# A nanobody interface with a Niabella excisionase

The starting design is a 126-residue nanobody (VHH) that rests against an excisionase from Niabella, using its binding loops and part of its framework. All structures here are models, and every statement about binding is a prediction drawn from them rather than a measurement. Residues are numbered sequentially along each chain, not by an antibody scheme.

Target sequence: MNPAKPYTLVMIPAEEWQALKDQLQQIREELRHQREQYKEPGITADYILASVFMKAVDIKKSKLYELIAENKIKTVKKSRHLYVLATEVKRYFTDPDIR

Starting nanobody: QVQLQESGGGLVQAGGSLRLSCAASGNIFSLKKMGWYRQAPGKERELVASILLETGTRYADSVKGRFTISRDNAKNTVYLQMNSLKPEDTAVYYCAALRLVPSPRNPSLLSASEYWGQGTQVTVSS

This is the structural model for those sequences.
């Protein structure tokens, strides 16, 4: 039943062990960097196009303009485009007064 | 690439219940929203219920109080519990997922990718 399993000792030259550790650290840094690029810009992005907002909350243009006219969502117009503050998606789902 | 697989549809009598399941697989990192949509013959596809990965649910007015959307993050699966079914609920029910990612040309903007399942038939008889 509970045999003591012998441990296998592996002997690696110090320089090869250090090279392996360096390679693992490089991989870890690359994964961290990719995660920050992928996640941080998406999480911290301030605005989405109004068309993206409509898809995210499942509304059409008439409802969008109703929300704007009633000052229920935060928008910015730049150049020829209408933008909605990205946090408004979550608020649309969680705040019944916005609808 | 995200794959969505619906299950749980079928034939049920009015007043009955069904539970739909939608399992997401593939590159599911950063999905933002999942939801159920339905399309009856001759009608446009409409929202039934949706759920944000963070928190928050929405329901169509016609299903409030009867349907409940929920999720199991460990299984990457979203459920739609449908109670007190009516003949008017007869439709093909589609699972959909939305991803929001930074736009390549302007990282301060999010762009959208939508993924859709093949649909499952729900038929409610009188």
């Amino acid at each position: 039943m509970n045999p003591a399993k012998p441990y296998t000792l592996v002997m690696i030259p110090a320089e090869e062990w250090q090279a392996l550790k360096d390679q693992l650290q490089q991989i870890r840094e690359e994964l961290r960097h990719q995660r920050e690029q992928y996640k941080e810009p998406g999480i911290t992005a301030d605005y989405i196009l109004a068309s993206v907002f409509m898809k995210a909350v499942d509304i059409k243009k008439s409802k969008l303009y109703e929300l704007i006219a009633e000052n229920k969502i935060k928008t910015v117009k730049k150049s020829r485009h209408l933008y909605v503050l990205a946090t408004e998606v979550k608020r649309y789902f969680t705040d019944p007064d916005i609808r | 690439q995200v794959q969505l697989q619906e299950s749980g549809g079928g034939l049920v009598q009015a007043g009955g219940s069904l539970r739909l399941s939608c399992a997401a697989s593939g590159n599911i990192f950063s999905l933002k929203k999942m939801g159920w949509y339905r399309q009856a013959p001759g009608k446009e596809r409409e929202l039934v219920a949706s759920i944000l990965l963070e928190t928050g649910t929405r329901y169509a007015d016609s299903v409030k109080g009867r349907f409940t959307i929920s999720r199991d993050n460990a299984k990457n699966t979203v459920y739609l519990q449908m109670n007190s079914l009516k003949p008017e609920d007869t439709a093909v029910y589609y699972c959909a997922a939305l991803r929001l990612v930074p736009s390549p040309r302007n990282p301060s903007l999010l762009s959208a990718s939508e993924y859709w399942g093949q649909g499952t038939q729900v038929t409610v008889s009188s």

The nanobody's Lys33, in CDR1, forms a salt bridge with target Asp58, which also meets framework residues Tyr37 and Leu47. In CDR2, Ser50, Leu52, Thr55 and Arg58 cover a helical patch made of target Val89, Lys90, Tyr92 and Phe93. In CDR3, Leu109 and Leu110 lie against target Ala45, Ile48 and Tyr83. Every mutation below is in the nanobody, and each design is built from, and compared with, the running best.

## CDR2 and the CDR3 loop

The first design carries Ser50Thr, and predicted binding is essentially unchanged. Serine rests on target Phe93, whereas the branched threonine only grazes target Asp58. The pose shifts, trading contacts that include the salt bridge from binder Glu44 to target Lys60 for others, such as hydrogen bonds from binder Ser108 to target Asp46. The starting design remains the running best.

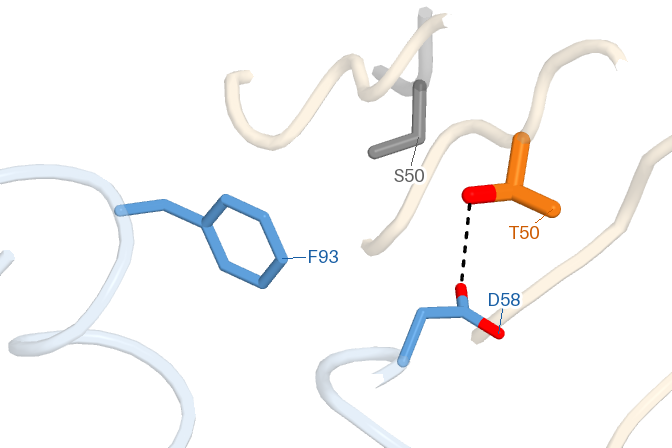
Ser50Thr beside target Asp58 and Phe93, with the old side chain in gray, the new one in orange and target residues in blue. Throughout, dashed lines are the polar contacts of just the one model drawn; the description keeps to bonds found in a majority of the models.

Leu52Thr with Leu109Val makes predicted binding much weaker. The leucines cover separate patches, Leu52 on target Val89, Lys90 and Phe93, and Leu109 on target Tyr83. Shortening both plausibly removes too much hydrophobic contact, but the model finds no reliable placement for this design, so neither mutation can be singled out.

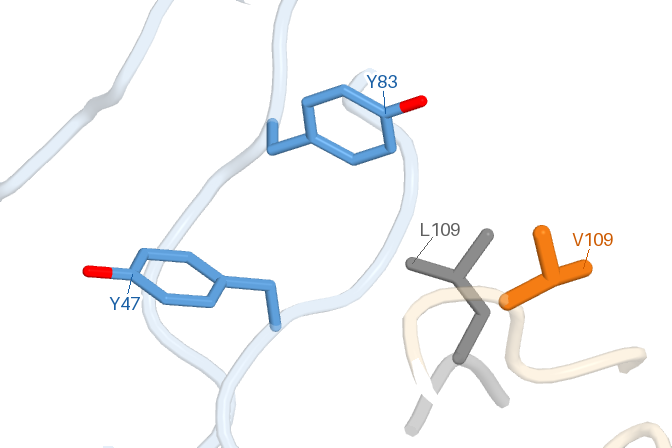
Leu109Val near target Tyr47 and Tyr83, with the variant laid onto the earlier pose.

With Ala112Pro alone, predicted binding is also much weaker. Alanine sits against target Val52, while the proline variant has no dependable pose. Proline restricts the backbone and lacks an amide hydrogen, so it may prevent CDR3 from adopting the shape that fits here.

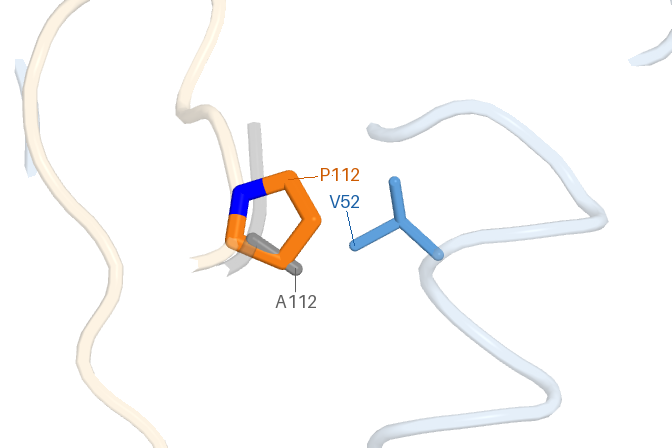
Ala112Pro near target Val52, with the variant laid onto the earlier pose.

Pairing Pro107Val with Ser108Val gives weaker predicted binding. Position 107 only brushes target Ala45 either way, while Val108 gains backbone hydrogen bonds to target Asp46 and Tyr47. However, the pose shifts and binder Leu52 leaves target Val89 and Lys90, which may outweigh that gain. The pair is not kept.

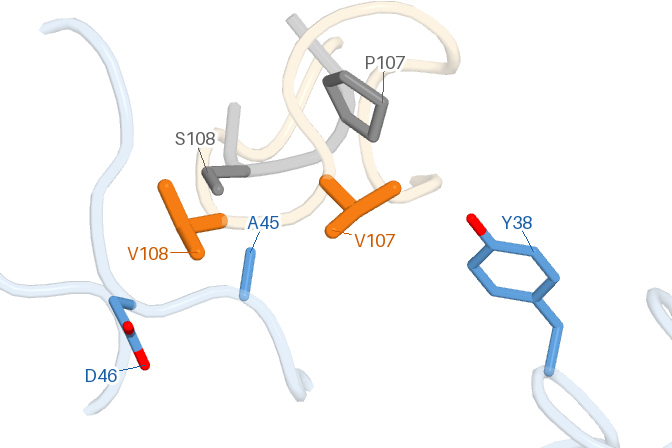
Ser108Val and Pro107Val with target Tyr38, Ala45 and Asp46.

Ser108Arg makes predicted binding stronger, and this design becomes the running best. Where serine hardly meets the target, arginine forms a salt bridge with target Asp46 and backbone hydrogen bonds with Asp46 and Tyr47. Binder Leu110 also bonds to the Tyr47 backbone, and Leu109 reaches target Ile48. Since Val108 makes the same backbone bonds as Arg108, the complementary charge is a likely advantage, although the valine design carries a second mutation.

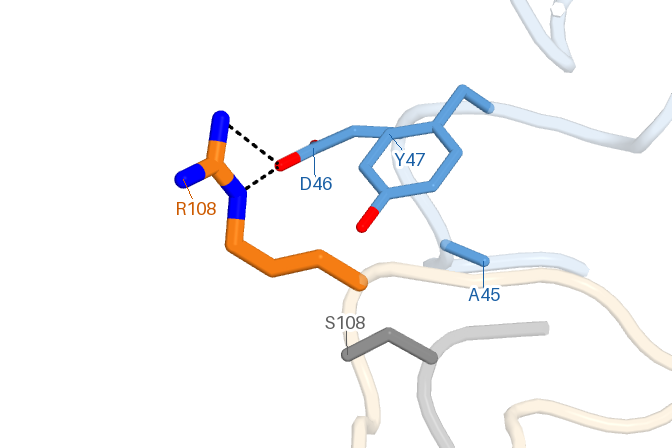
Ser108Arg with target Ala45, Asp46 and Tyr47.

## Around target Phe93 and Tyr83

Predicted binding becomes much weaker with Thr57Asn and Arg58Tyr. Binder Arg58 hydrogen-bonds to the backbone of target Val57 and Asp58 and lies against Tyr92 and Phe93; tyrosine retains only the Phe93 contact. Asn57 loses threonine's light touch on target Phe93 and Arg99. The rigid tyrosine ring may fit this site poorly, though the two effects cannot be separated.

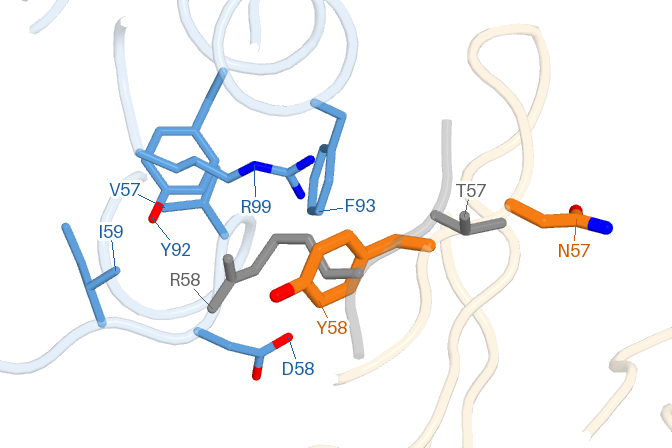
Arg58Tyr and Thr57Asn near target Val57, Asp58, Tyr92, Phe93 and Arg99.

The design combining Gly56Thr and Leu109Met is predicted to bind more weakly. Thr56 adds contact with target Phe93, and Met109 keeps target Tyr83 but exchanges Ile48 for Tyr47. Binder Arg58 also comes away from target Tyr92, so the added bulk in CDR2 may disturb its neighbors. Neither mutation is carried forward.

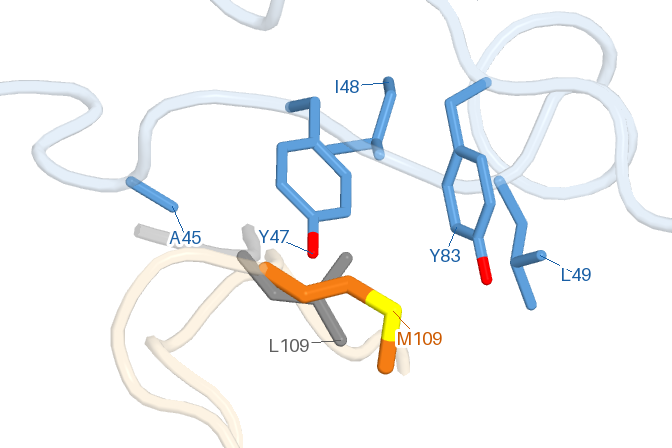
Leu109Met among target Tyr47, Ile48, Leu49 and Tyr83.

Leu52Ile and Arg58Lys look conservative, yet together they leave predicted binding much weaker. Isoleucine keeps target Phe93 but loses Val89 and Lys90, and lysine turns to target Asp58, giving up Tyr92 and Phe93. The pose shifts, and binder Lys33 loses its hold on target Ala56. Preserving hydrophobicity and charge is apparently insufficient when side-chain shape changes.

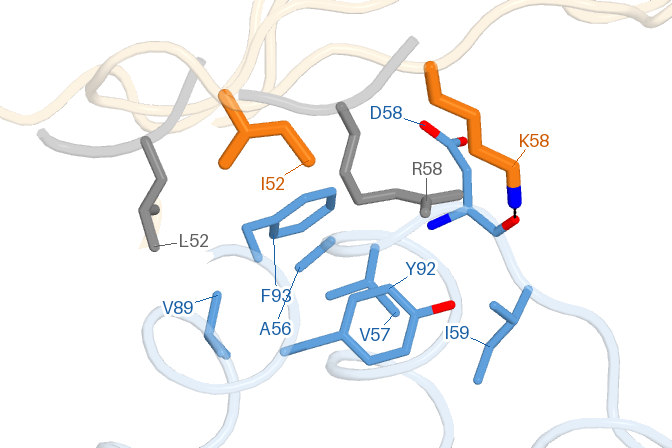
Arg58Lys and Leu52Ile near target Asp58, Val89, Tyr92 and Phe93.

## The CDR3 flank and the CDR1 side

Ser111Asp with Ala112Gly yields stronger predicted binding, and both mutations enter the running best. Position 111 has no persistent target contact before or after, and position 112 only skims target Val52 in both designs. Binder Leu98 gains target Lys55, while Lys33 loses target Ala56. These contacts do not clearly explain the result; glycine may let the loop settle, which would be consistent with proline's effect at the same position.

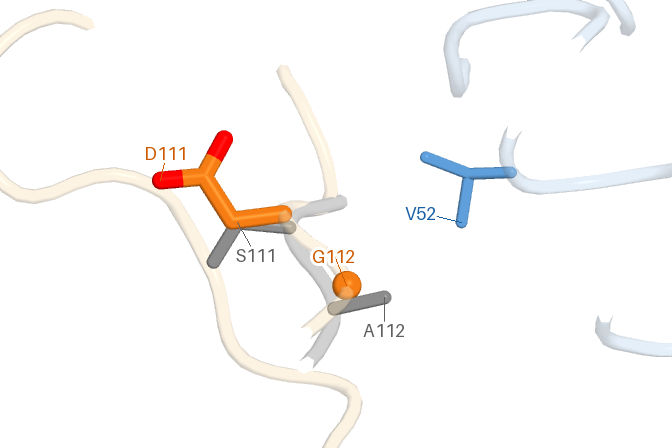
Ala112Gly and Ser111Asp near target Val52.

The next design combines Lys33Arg, Pro102Asp, Asn106Leu and the reversion Gly112Ala, and its predicted binding is much weaker. Arg33 reproduces lysine's bonds to target Lys55 and Asp58, Asp102 gains hydrogen bonds to target Thr44 and Ala45, and Ala112 remains marginal at target Val52. Leu106 cannot make asparagine's hydrogen bond to target Tyr47, and binder Leu98 leaves target Lys55. Losing both a proline and a glycine may reshape CDR3, but no single cause is established.

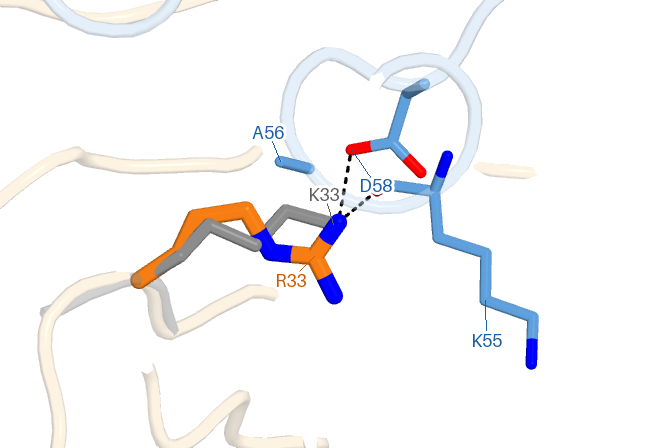
Lys33Arg with target Lys55, Ala56 and Asp58, with the old binder laid onto the new pose.

Much weaker predicted binding also follows Phe29Trp, Ser50Val, Ile51Phe and Thr55Asn. Trp29 stays at the periphery near target Tyr38, and Asn55 adds target Phe93 to the existing Lys90 contact. Val50 and Phe51 lose their predecessors' faint contacts with Phe93, and binder Arg58 leaves target Tyr92. The larger side chains may distort CDR2 without covering more of the target.

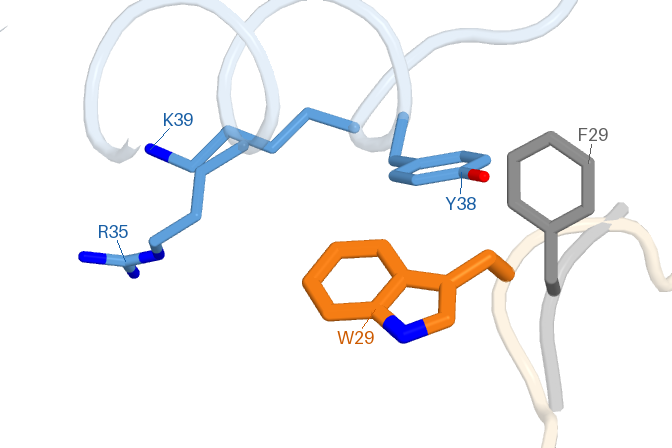
Phe29Trp near target Arg35, Tyr38 and Lys39.

Phe29Ser with Leu109Ile leaves predicted binding about the same, and the running best stands. Serine gives up only a glancing contact with target Tyr38. Isoleucine retains target Tyr83 while losing Tyr47 and Ile48, suggesting some latitude in how position 109 fills this site.

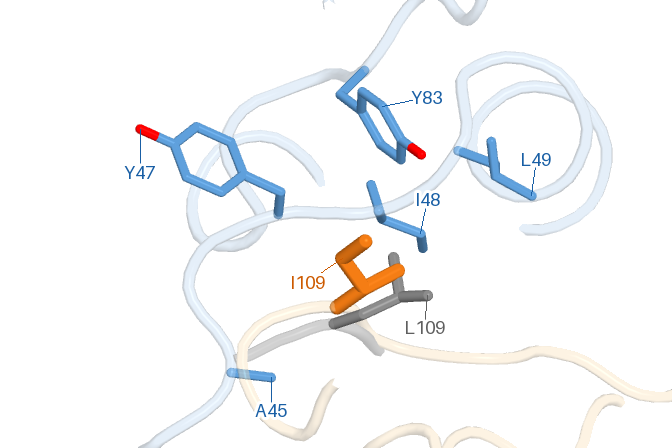
Leu109Ile among target Tyr47, Ile48, Leu49 and Tyr83.

## The target strands and the helical patch

With Glu54Asp, Gly56Ala, Ser103Ile and Leu110Tyr, predicted binding is stronger, and all four join the running best. Asp54 drops a marginal contact with target Glu40. Binder Ala56 now rests on target Phe93, and Ile103 reaches target Tyr83, where serine had no lasting contact. Tyr110 exchanges target Ile43 and Ala45 for Asp46, keeps Ile48, and extends the backbone pairing from Tyr47 to Leu49. In the shifted pose, binder Ser50 meets Phe93 and Leu100 meets Ile48, although Arg108 loses its backbone bond to Asp46. Better coverage of the aromatic residues and longer strand pairing are plausible reasons, with the credit belonging to the set.

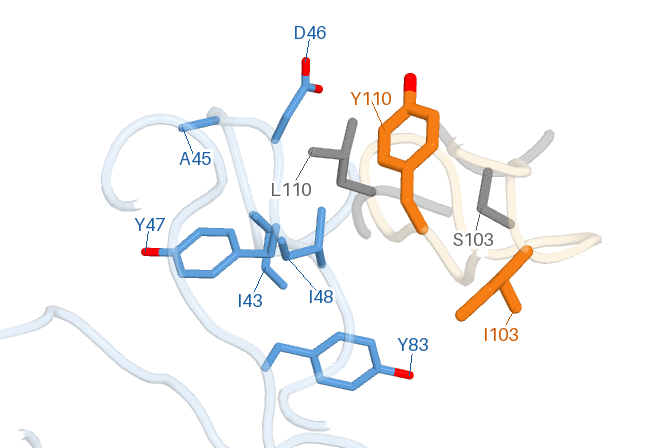
Leu110Tyr and Ser103Ile with target Asp46, Tyr47, Ile48 and Tyr83.

Introducing Thr55Trp, Ala56Thr, Arg58Tyr and Ile103Val makes predicted binding much weaker. Position 55 stays out of contact, Thr56 moves from target Phe93 to Lys90, and the shorter Val103 scarcely reaches target Tyr83. Tyr58 again keeps only Phe93. As the pose shifts, binder Ser50 and Leu52 both leave Phe93, so the loss probably reflects broad erosion of the packing around that ring.

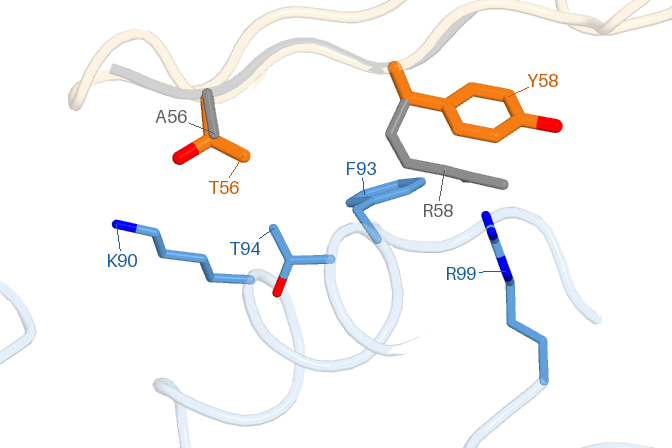
Arg58Tyr and Ala56Thr near target Lys90, Phe93 and Arg99, with the old binder laid onto the new pose.

Asn106Asp makes no appreciable difference to predicted binding and is not retained. Aspartate turns a slight contact with target Lys78 into a salt bridge, while binder Leu98 loses target Lys55 and Leu109 loses target Ile43. The new charge pair may merely offset those losses and the cost of shedding water.

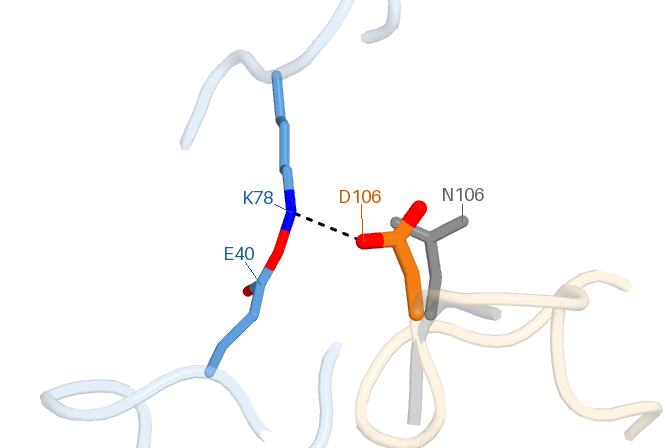
Asn106Asp with target Glu40 and Lys78.

For Ser50Phe with Leu52Ile, predicted binding is much weaker. Phe50 spreads across target Val57, Asp58 and Phe93, while Ile52 keeps target Val89 and Phe93 but trades Lys90 for Ala56. The pose shifts, and target Asp58 loses its salt bridge to binder Lys33 and its packing with Tyr37 and Leu47. The large ring seems to crowd this polar site, though isoleucine may share the cost.

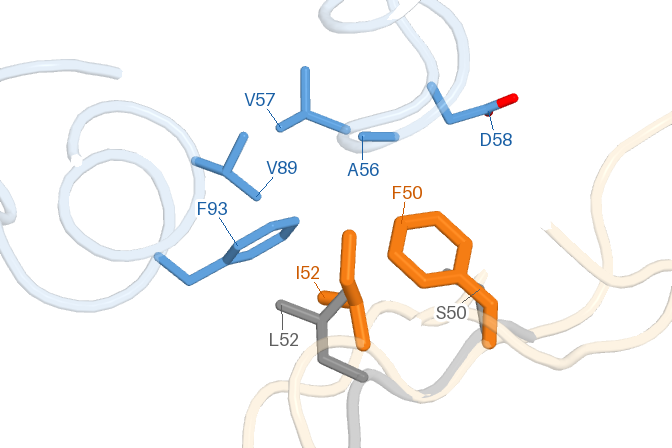
Leu52Ile and Ser50Phe near target Asp58, Val89 and Phe93, with the old binder laid onto the new pose.

Reversing a binder charge with Arg99Glu leaves predicted binding level, so the running best is unchanged. Neither side chain holds a contact with the target, which probably explains the tolerance. Neighboring Leu98 gains target Val52 without evident benefit.

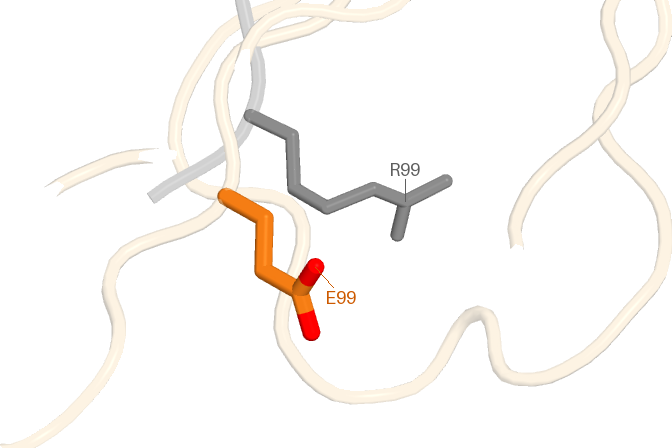
Arg99Glu, with no target residue close enough to be drawn.

Thr55Gly with Arg58Asn also has little effect on predicted binding and is not adopted. Position 55 remains clear of the target. Asparagine keeps target Phe93 but gives up Tyr92 and the backbone bond to Val57. In exchange, it hydrogen-bonds to target Arg99, where binder Arg58 faced a like charge. These effects may cancel, and arginine is evidently not the only workable residue here.

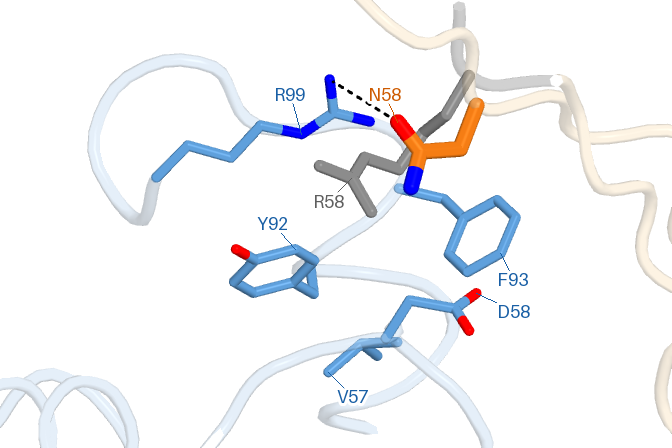
Arg58Asn with target Val57, Asp58, Tyr92, Phe93 and Arg99.

## The interface as a whole

The best design overall carries Glu54Asp, Gly56Ala, Ser103Ile, Ser108Arg, Leu110Tyr, Ser111Asp and Ala112Gly. Its predicted binding is much stronger than that of the starting design, and its interface is modeled with confidence.

Final nanobody: QVQLQESGGGLVQAGGSLRLSCAASGNIFSLKKMGWYRQAPGKERELVASILLDTATRYADSVKGRFTISRDNAKNTVYLQMNSLKPEDTAVYYCAALRLVPIPRNPRLYDGSEYWGQGTQVTVSS

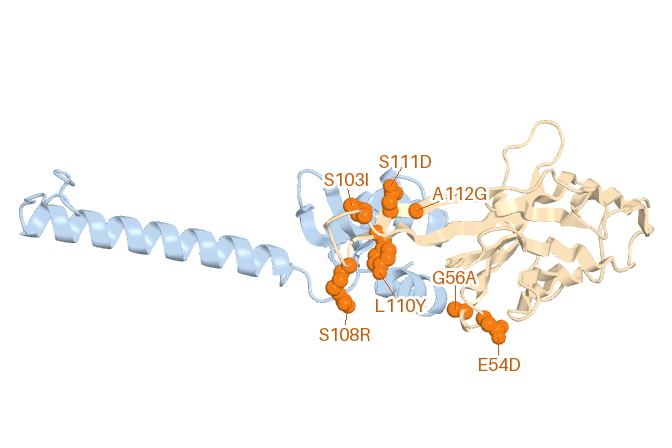
The whole final complex, with the target in pale blue, the binder in pale orange and side chains that differ from the start as orange spheres.

The predictions favor a binder that holds three regions together. At target Asp58, they favor keeping a positive side chain at binder position 33, supported by Tyr37 and Leu47. Around target Phe93, they favor small residues at binder positions 50 and 56, leucine at 52, and a hydrogen-bonding residue at 58, either arginine or, alongside Gly55, asparagine. Along target Asp46 to Leu49, they favor backbone pairing with CDR3 and arginine at 108, the only mutation shown to strengthen predicted binding by itself. Tyr110 covers target Ile48, while aliphatic side chains at binder positions 103 and 109 cover Tyr83.

The predictions argue against proline at binder position 112, where the best design has glycine. They also disfavor designs with a bulky ring at 50, tyrosine or lysine at 58, or a beta-branched residue at 52, although those mutations appear only in combinations. Added contacts, even a salt bridge, bring no assured gain in predicted binding when existing ones are lost elsewhere.